# Shaping a nanobody against thiamine biosynthesis protein ThiS

The site on ThiS from Chloroflexota poses a mixed chemical problem. A strand and a neighboring helix carry acidic side chains close to methionines and other hydrophobic residues, so a binder has to cover nonpolar surface without stranding charges. This document reports computed structures and predicted effects on binding, none of them measured.

Target sequence: MIKIVINGLEQEMPEATTVKSYLDEMGFVGNYVAVAINGNIIDRKSFPEICFSNNDIVEIVRPVGGG

Starting nanobody (VHH): QVQLVESGGGLVQAGGSLRLSCAASGRTFRIIAMGWFRQAQGKEREFVATITVGLGITYYTNSVKGRFTISRDDATNTVYLQMNSLKPEDTAIYYCAAAEATDDLIETIFVPYDYWGQGTQVTVSS

A model of the two together, with the target as the first chain:
């Protein structure tokens, strides 16, 4: 289990949890959200490949003005 | 519909342990999270812990971190709350709850819970 903070909320999840798997689990519409890990914006094409690491600080937001 | 049945409550001395169980039955295929809430006499119901059905992502309220552990058995659709190092302040009715998948974005594990058990009393004596 790893501990991460997503949108200010500390939570625990299995090691090797991908950005895509998290978004699918939590009901986010992956095509319409932006993800930053430790201040670095993640390319949507990388969501299935990038895993969270212990102590990551993550922001998941809907893009403003883009529709 | 989904039915939730809690068990495992009771009277325990401070410092003791209890394990609560909650079995879910019915049309459970849409359930995405299960959790525990509690309500002490004269207070509003408060969140305790939640776990997601797929990945098992967990979140705890601060007052129980390190003492309580939520877990789930996929085969039986049963969620557990292991409560260690119990304090008199943990005295409450404990409710199991379950949330369905919706079309709406879920931005926090505090999503509206759709189904609730009848509750089980936990009493911690000093």
């Amino acid at each position: 289990m790893i501990k991460i903070v997503i949108n200010g909320l500390e939570q625990e999840m299995p090691e090797a949890t991908t950005v895509k798997s998290y978004l699918d689990e939590m009901g986010f519409v992956g095509n319409y959200v932006a993800v930053a890990i430790n201040g670095n914006i993640i390319d949507r094409k990388s969501f299935p490949e990038i895993c969270f690491s212990n102590n990551d600080i993550v922001e998941i937001v809907r893009p403003v003005g883009g529709g | 519909q989904v039915q939730l049945v809690e068990s495992g409550g009771g009277l325990v001395q401070a410092g003791g342990s209890l394990r609560l169980s909650c079995a879910a039955s019915g049309r459970t295929f849409r359930i995405i999270a299960m959790g525990w809430f509690r309500q002490a006499q004269g207070k509003e119901r408060e969140f305790v812990a939640t776990i997601t059905v797929g990945l098992g992502i967990t979140y705890y309220t601060n007052s129980v971190k390190g003492r309580f552990t939520i877990s789930r058995d996929d085969a039986t659709n049963t969620v557990y709350l292991q409560m260690n190092s119990l304090k008199p302040e943990d005295t409450a009715i404990y409710y199991c709850a379950a949330a369905e998948a919706t079309d709406d974005l879920i931005e926090t594990i505090f999503v509206p819970y759709d189904y609730w058990g009848q509750g089980t009393q936990v009493t911690v004596s000093s």

Numbering is sequential along each chain and follows no antibody scheme. All mutations are in the nanobody, and each mutant is made from, and compared with, the best design so far.

At the start, the nanobody's CDR2 loop lies across the target's strand (Leu9 to Met13) and helix (Ser21 to Met26). CDR3 reaches target Leu9, Met26, Phe28 and Arg62, and framework Lys65 forms a salt bridge with target Glu10.

## 1. Ile106Leu and Ile109Ala

With Ile106Leu and Ile109Ala in CDR3, the mutant ranks about the same, and neither is kept. Leu106 only grazes target Met26, where isoleucine packs, and the short Ala109 gives up target Leu9 and Met26. Binder Tyr59 gains a hydrogen bond to target Gln11, which may offset the lost packing.

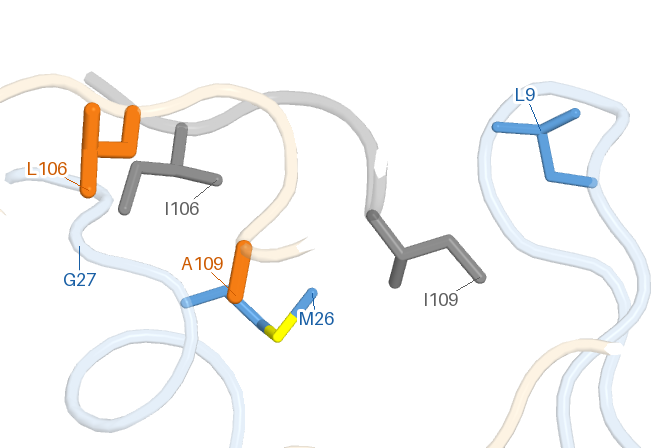
Ile106Leu and Ile109Ala near target Leu9, Met26 and Gly27, with old side chains in gray, new ones in orange and target residues in blue. These views use one predicted model apiece and draw its polar contacts as dashes; the text counts only contacts that most of the models share.

## 2. Leu55Pro and Thr58Ser

The CDR2 pair Leu55Pro and Thr58Ser ranks far worse, and the model cannot place the mutant reliably. Leu55 normally packs against target Ser21 and Glu25, and its backbone hydrogen-bonds to Glu25. Proline has no backbone NH and may disrupt that arrangement. Serine could in principle keep Thr58's backbone bond to target Glu12.

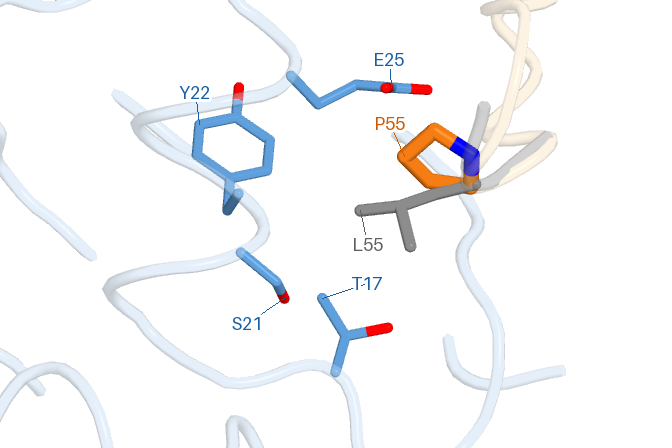
Leu55Pro laid onto the earlier pose, near target Ser21, Tyr22 and Glu25.

## 3. Gly54Ala and Leu55Phe

Gly54Ala with Leu55Phe, both in CDR2, is predicted to bind worse, and its placement is uncertain. Both original residues hydrogen-bond to target Glu25 through their backbones. A rigid ring may fit the helix less well than leucine, though the two mutations cannot be separated.

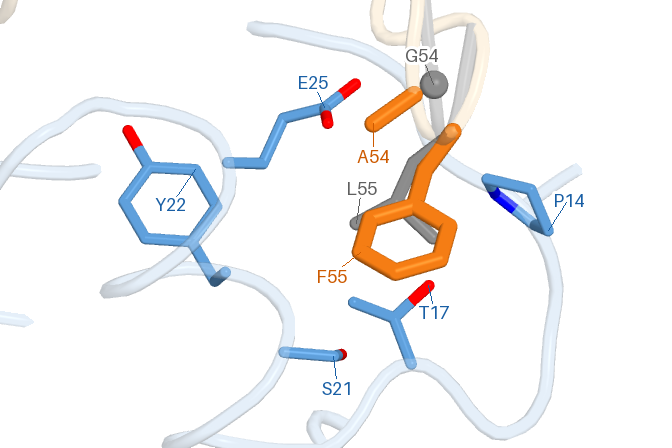
Gly54Ala and Leu55Phe laid onto the earlier pose, near target Ser21, Tyr22 and Glu25.

## 4. Leu55Ala, Ile57Leu and Ile109Val

Leu55Ala, Ile57Leu and Ile109Val together give a large predicted loss, with no dependable model of the complex. Alanine and valine trim hydrophobic contacts in CDR2 and CDR3. Leucine shifts the branch point of Ile57, which nestles among target Gln11, Met13, Tyr22 and Met26, so poorer packing is plausible at all three positions.

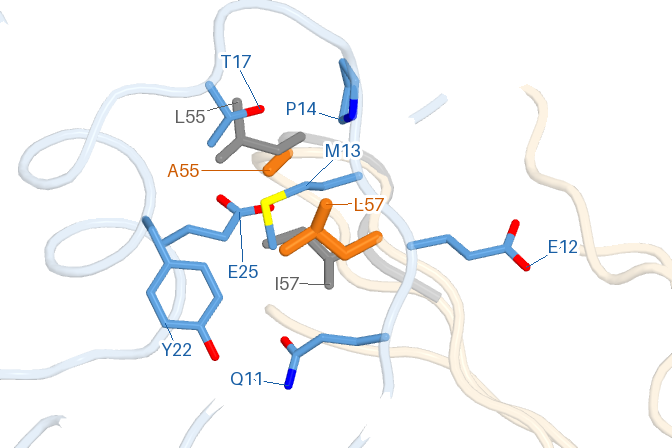
Leu55Ala and Ile57Leu laid onto the earlier pose, near target Gln11, Met13, Tyr22 and Glu25.

## 5. Thr52Val, Leu105Lys and Ile106Val

The combination of Thr52Val, Leu105Lys and Ile106Val is strongly disfavored by the calculation, which settles on no clear binding mode. Valine lacks the hydroxyl that likely makes Thr52's hydrogen bond to target Glu25. In CDR3, lysine brings positive charge to a position touching target Phe28 and Arg62, and Val106 offers less surface to target Met26.

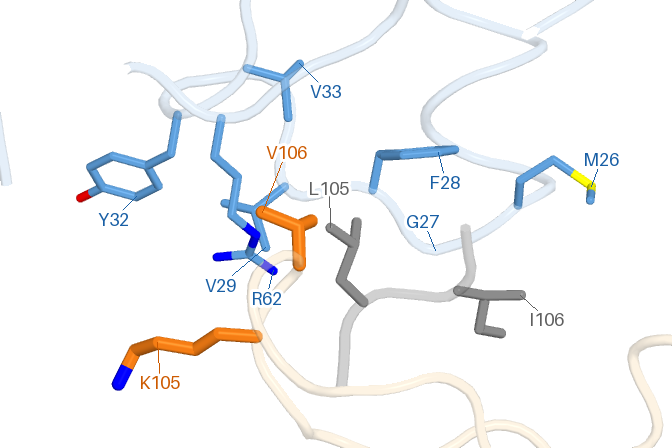
Leu105Lys and Ile106Val laid onto the earlier pose, near target Met26, Phe28 and Arg62.

## 6. Thr52Asn, Leu55Lys and Glu107Trp

A mutant carrying Thr52Asn, Leu55Lys and Glu107Trp ranks far worse and cannot be positioned with confidence. Asparagine can donate a hydrogen bond, but may not meet target Glu25 with threonine's geometry. Lysine replaces a compact hydrophobic contact on the helix, and tryptophan adds bulk beside target Phe28. Any of these could contribute.

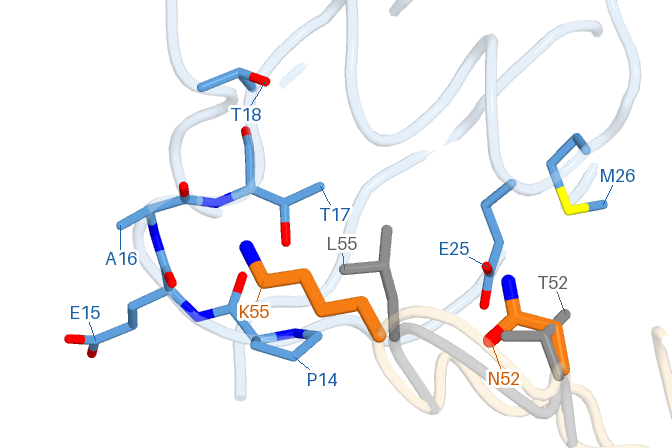
Thr52Asn and Leu55Lys laid onto the earlier pose, near target Thr17, Glu25 and Met26.

## 7. Thr58Arg and Leu105Tyr

Thr58Arg in CDR2 and Leu105Tyr in CDR3 bring a predicted gain, and both are carried forward. Arg58 keeps the backbone-to-backbone hydrogen bond with target Glu12 and extends to pack on target Met1. Its charge may also suit this acidic strand. Tyr105 loses leucine's packing on target Phe28 and Arg62, so the contacts point toward arginine, although it is not tested alone.

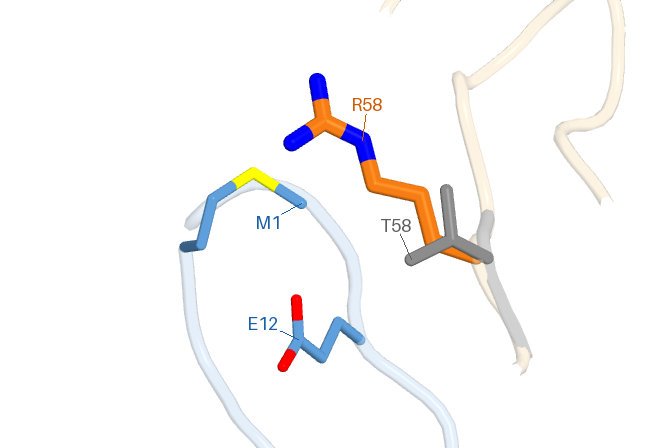
Thr58Arg beside target Met1 and Glu12.

## 8. Ile32Phe, Gly54Arg and Asp104Pro

Adding Ile32Phe, Gly54Arg and Asp104Pro yields a mutant that ranks better and becomes the best design so far. In CDR1, Phe32 reaches target Glu25 and Met26, where isoleucine has no lasting contact. Gly54 only brushes Glu25 in the preceding design, whereas Arg54 packs on it and makes a backbone hydrogen bond.

Pro104 makes no stable contact, but removes a negative charge and may stiffen CDR3. Binder Glu107 gains a salt bridge with target Arg62, and binder Phe110 packs on target Leu9.

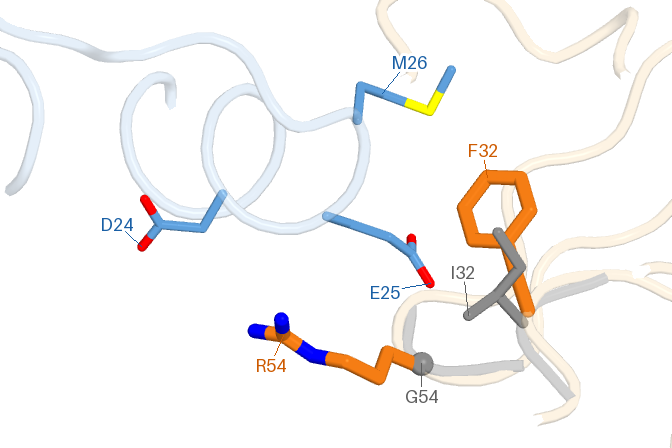
Ile32Phe and Gly54Arg beside target Asp24, Glu25 and Met26.

## 9. Val53Ser and Ile106Leu

Val53Ser with Ile106Leu leaves the ranking essentially unchanged, and the pair is set aside. In CDR2, Ser53 adds a backbone hydrogen bond to target Glu25, which valine hardly meets. Leu106, like isoleucine, only skims target Met26 and Gly27. An extra hydrogen bond need not improve the prediction.

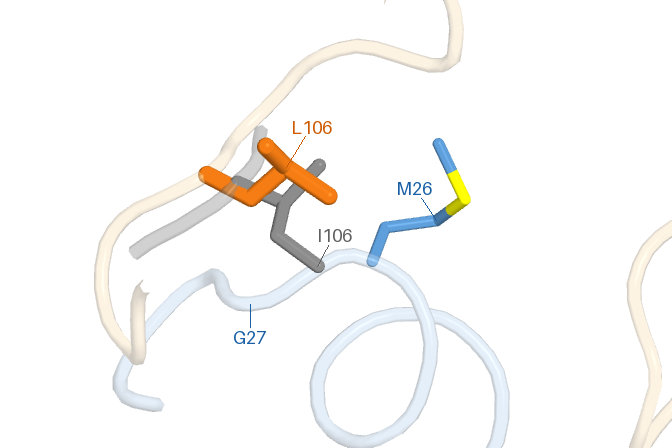
Ile106Leu beside target Met26 and Gly27.

## 10. Phe32Met, Arg54Phe and Phe110Tyr

Phe32Met, Arg54Phe and Phe110Tyr together are predicted to bind worse. The flexible Met32 loses target Met26 and only grazes Glu25, while Tyr110 no longer packs on target Leu9. Phe54 keeps arginine's backbone bond and packing with Glu25, but lacks its charge. Lost packing, lost attraction to the acidic helix, or both could be responsible.

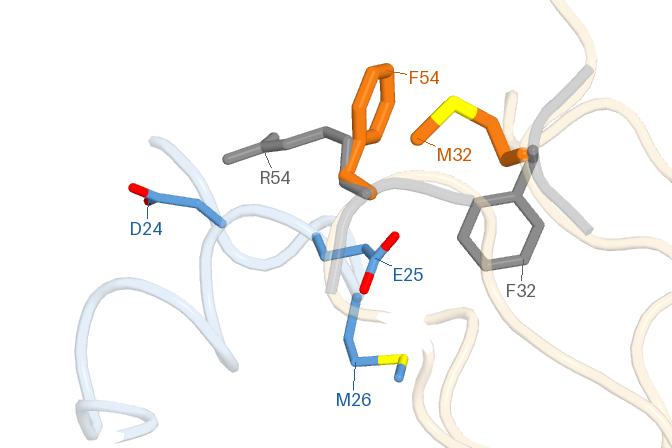
Phe32Met and Arg54Phe beside target Asp24, Glu25 and Met26.

## 11. Phe32Tyr and Arg58Lys

The mutations Phe32Tyr and Arg58Lys produce a large predicted loss. Tyr32 still packs on target Glu25 but loses Met26, perhaps because its hydroxyl fits poorly there. Lys58 retains both of arginine's contacts, with target Met1 and Glu12. Such modest changes do not explain the size of the drop.

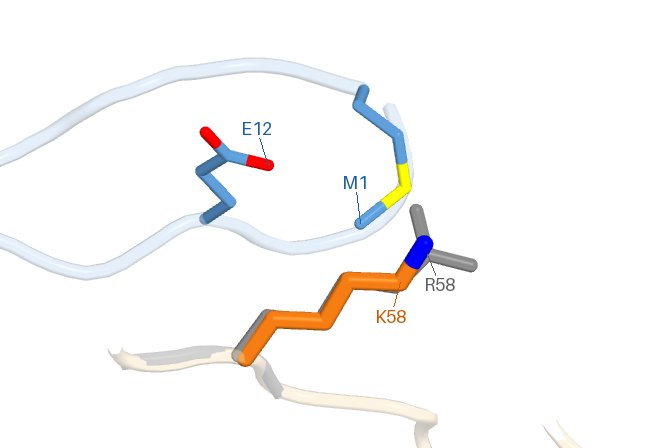
Arg58Lys beside target Met1 and Glu12.

## 12. Leu55Gln, Gly56Ala and Tyr59His

With Leu55Gln, Gly56Ala and Tyr59His in CDR2, the mutant ranks far worse, and no trustworthy complex emerges. Glutamine makes the helix contact polar, and histidine offers a smaller ring to target Leu9 and Glu10. Gly56 lies close to target Pro14 and Glu25, where even a methyl group might crowd the loop.

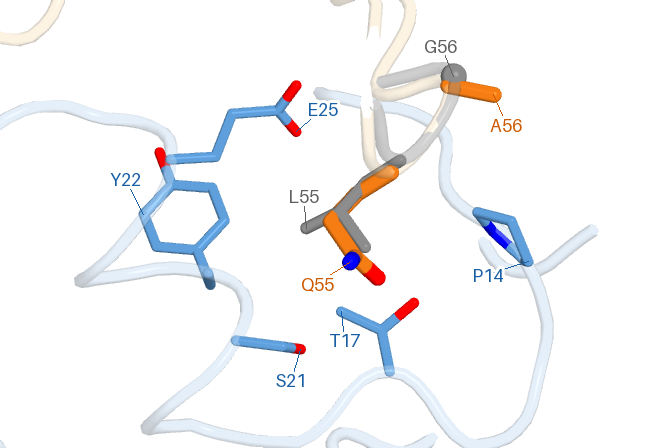
Leu55Gln and Gly56Ala near target Pro14, Ser21, Tyr22 and Glu25.

## 13. Ala101Lys, Tyr105Asn and Val111Thr

The CDR3 mutations Ala101Lys, Tyr105Asn and Val111Thr make no clear difference to the ranking and are not kept. Lys101 gains a hydrogen bond to the backbone of target Asp24. The smaller Asn105 only brushes target Gly27 and Val29, where Tyr105 now packs, so the two effects may cancel. Position 111 has no regular contact either way.

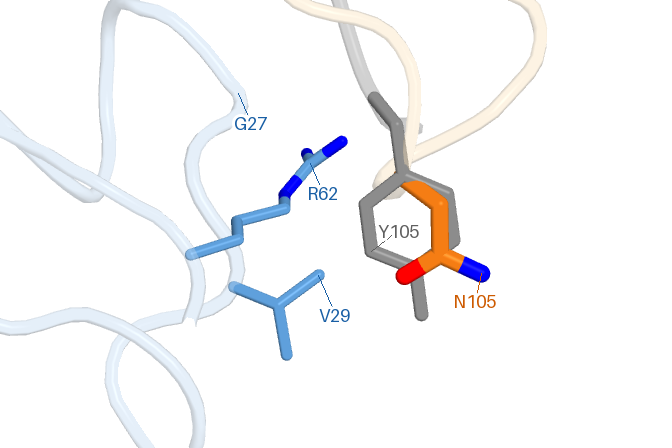
Tyr105Asn near target Gly27, Val29 and Arg62.

## 14. Tyr59Trp and Ile109Asp

Tyr59Trp paired with Ile109Asp ranks level with the best design so far, which stays in place. The larger Trp59 keeps target Leu9 and trades Glu10 for Met26. Asp109 loses isoleucine's slight contact with Met26, and binder Phe32 stops packing on the helix. Tryptophan may compensate by covering the same methionine.

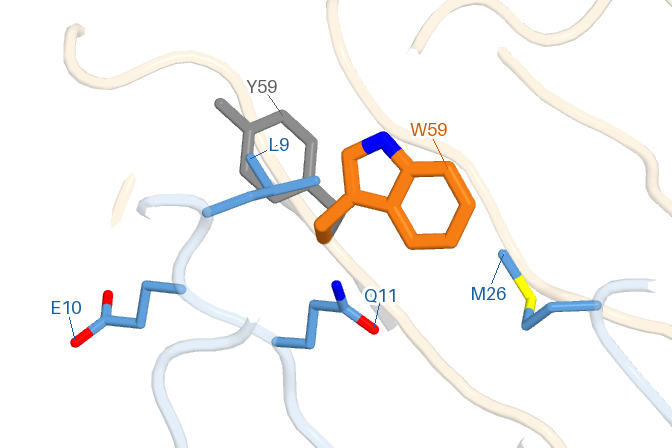
Tyr59Trp beside target Leu9, Glu10, Gln11 and Met26.

## 15. Phe29Ser, Val53Ser and Thr102Pro

The set Phe29Ser, Val53Ser and Thr102Pro is favored by the calculation, and all three are carried forward. Unlike threonine, Pro102 packs on target Met26 and Gly27, and binder Pro104 now rests on target Gly27 and Phe28. The two prolines may shape CDR3 to fit the end of the helix, although binder Glu107 loses target Phe28 and binder Phe110 loses target Leu9.

Ser53 again bonds through its backbone to target Glu25, which brings no predicted gain in mutant 9. Position 29 in CDR1 has no sustained contact before or after. The contacts suggest a role for Pro102 without isolating it.

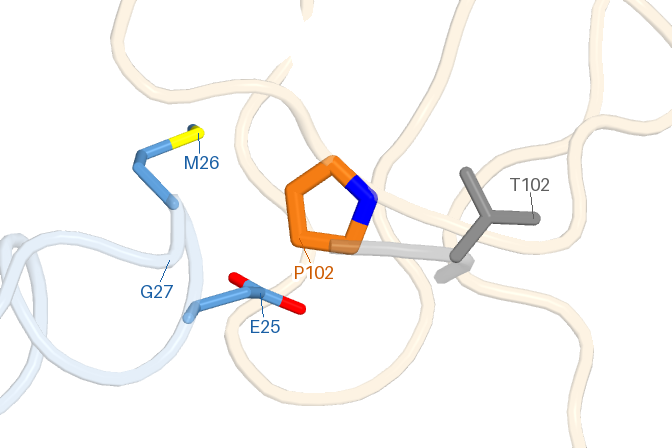
Thr102Pro beside target Glu25, Met26 and Gly27, with the old binder laid onto the new pose.

## 16. Arg30Ser, Tyr105Asn and Ile106Leu

Arg30Ser, Tyr105Asn and Ile106Leu rank worse as a group. Position 30 in CDR1 holds no contact in either form. Asn105 loses tyrosine's packing on target Arg62, and residue 106 shifts from skimming Arg62 to skimming target Met26 and Phe28. Binder Pro104 loses target Gly27 and Phe28, and binder Glu107 loses target Leu9, suggesting that CDR3 has moved.

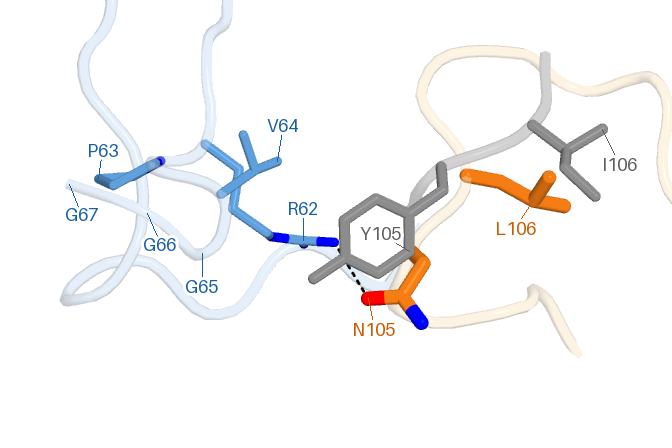
Tyr105Asn and Ile106Leu near target Arg62, Pro63 and Val64.

## 17. Ile57Thr and Ile106Trp

Ile57Thr with Ile106Trp is predicted to bind far worse. The smaller, polar Thr57 keeps target Gln11 and Met13 but loses Tyr22 and Met26, probably leaving that hydrophobic patch underfilled. Trp106 makes only glancing contacts despite its size. Binder Ser53 loses its bond to target Glu25, and binder Pro104 again loses its packing.

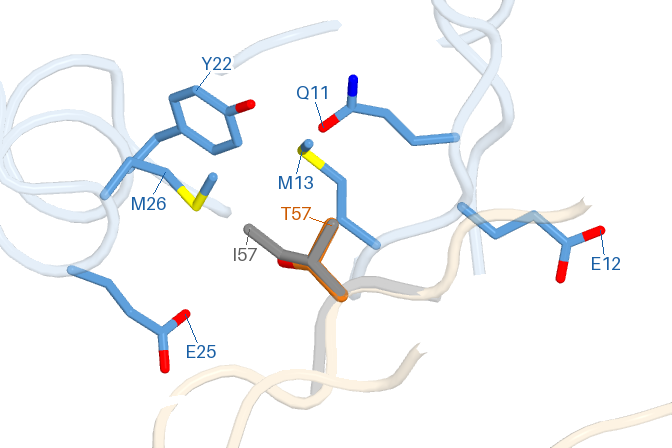
Ile57Thr among target Gln11, Met13, Tyr22 and Met26.

## 18. Ile31Leu and Ile106Leu

Ile31Leu in CDR1 and Ile106Leu in CDR3 give a predicted loss. Neither position packs firmly on the target before or after, yet binder Pro104 and Glu107 lose the same contacts as in mutant 16. Ile106Leu also appears in the neutral mutants 1 and 9, so isoleucine may matter for loop shape only once Pro102 is present.

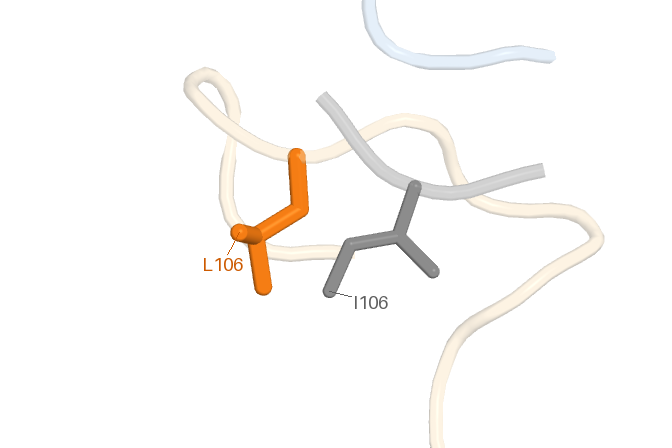
Ile106Leu, with the old binder laid onto the new pose and no target residue close enough to draw.

## The resulting design

Mutant 15 is the best overall. It ranks far better than the start and has a confidently predicted interface. It carries Phe29Ser, Ile32Phe, Val53Ser, Gly54Arg, Thr58Arg, Thr102Pro, Asp104Pro and Leu105Tyr.

Final nanobody: QVQLVESGGGLVQAGGSLRLSCAASGRTSRIFAMGWFRQAQGKEREFVATITSRLGIRYYTNSVKGRFTISRDDATNTVYLQMNSLKPEDTAIYYCAAAEAPDPYIETIFVPYDYWGQGTQVTVSS

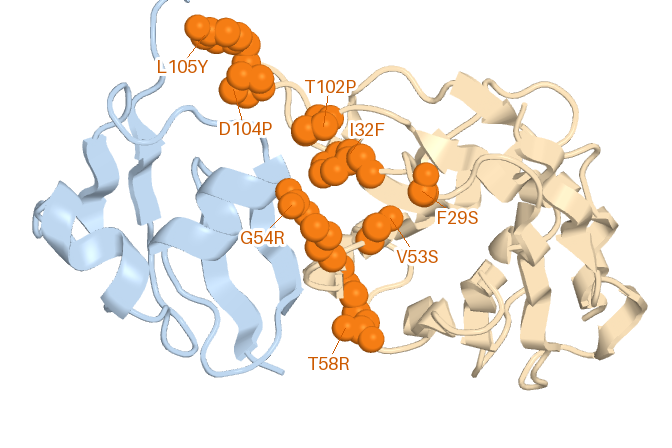
The final complex, with the target in pale blue, the binder in pale orange and the side chains that differ from the start as orange spheres.

## What the predictions favor on this target

CDR2 carries most of the interface. The predictions favor surrounding target Glu25 with hydrogen bonds from binder Thr52 and the backbones of Ser53, Arg54 and Leu55. They also favor branched hydrophobic side chains at 55 and 57, with Ile57 covering target Met13, Tyr22 and Met26. Along the target's strand, binder Arg58 pairs backbones with Glu12 and packs on Met1, an aromatic residue at 59 covers Leu9, and binder Lys65 forms a salt bridge with Glu10.

Around target Met26, Gly27 and Phe28, the preferred binder surface is nonpolar, made of Phe32, Pro102 and Pro104. Binder Tyr105 packs on target Arg62, and Ile106 appears to support the loop.

The calculations argue against replacing binder Thr52, Leu55, Ile57 or Phe32, and against changing Ile106 in the final loop. Every such mutant ranks worse, although each carries other mutations too, so these cautions are inferences from combinations.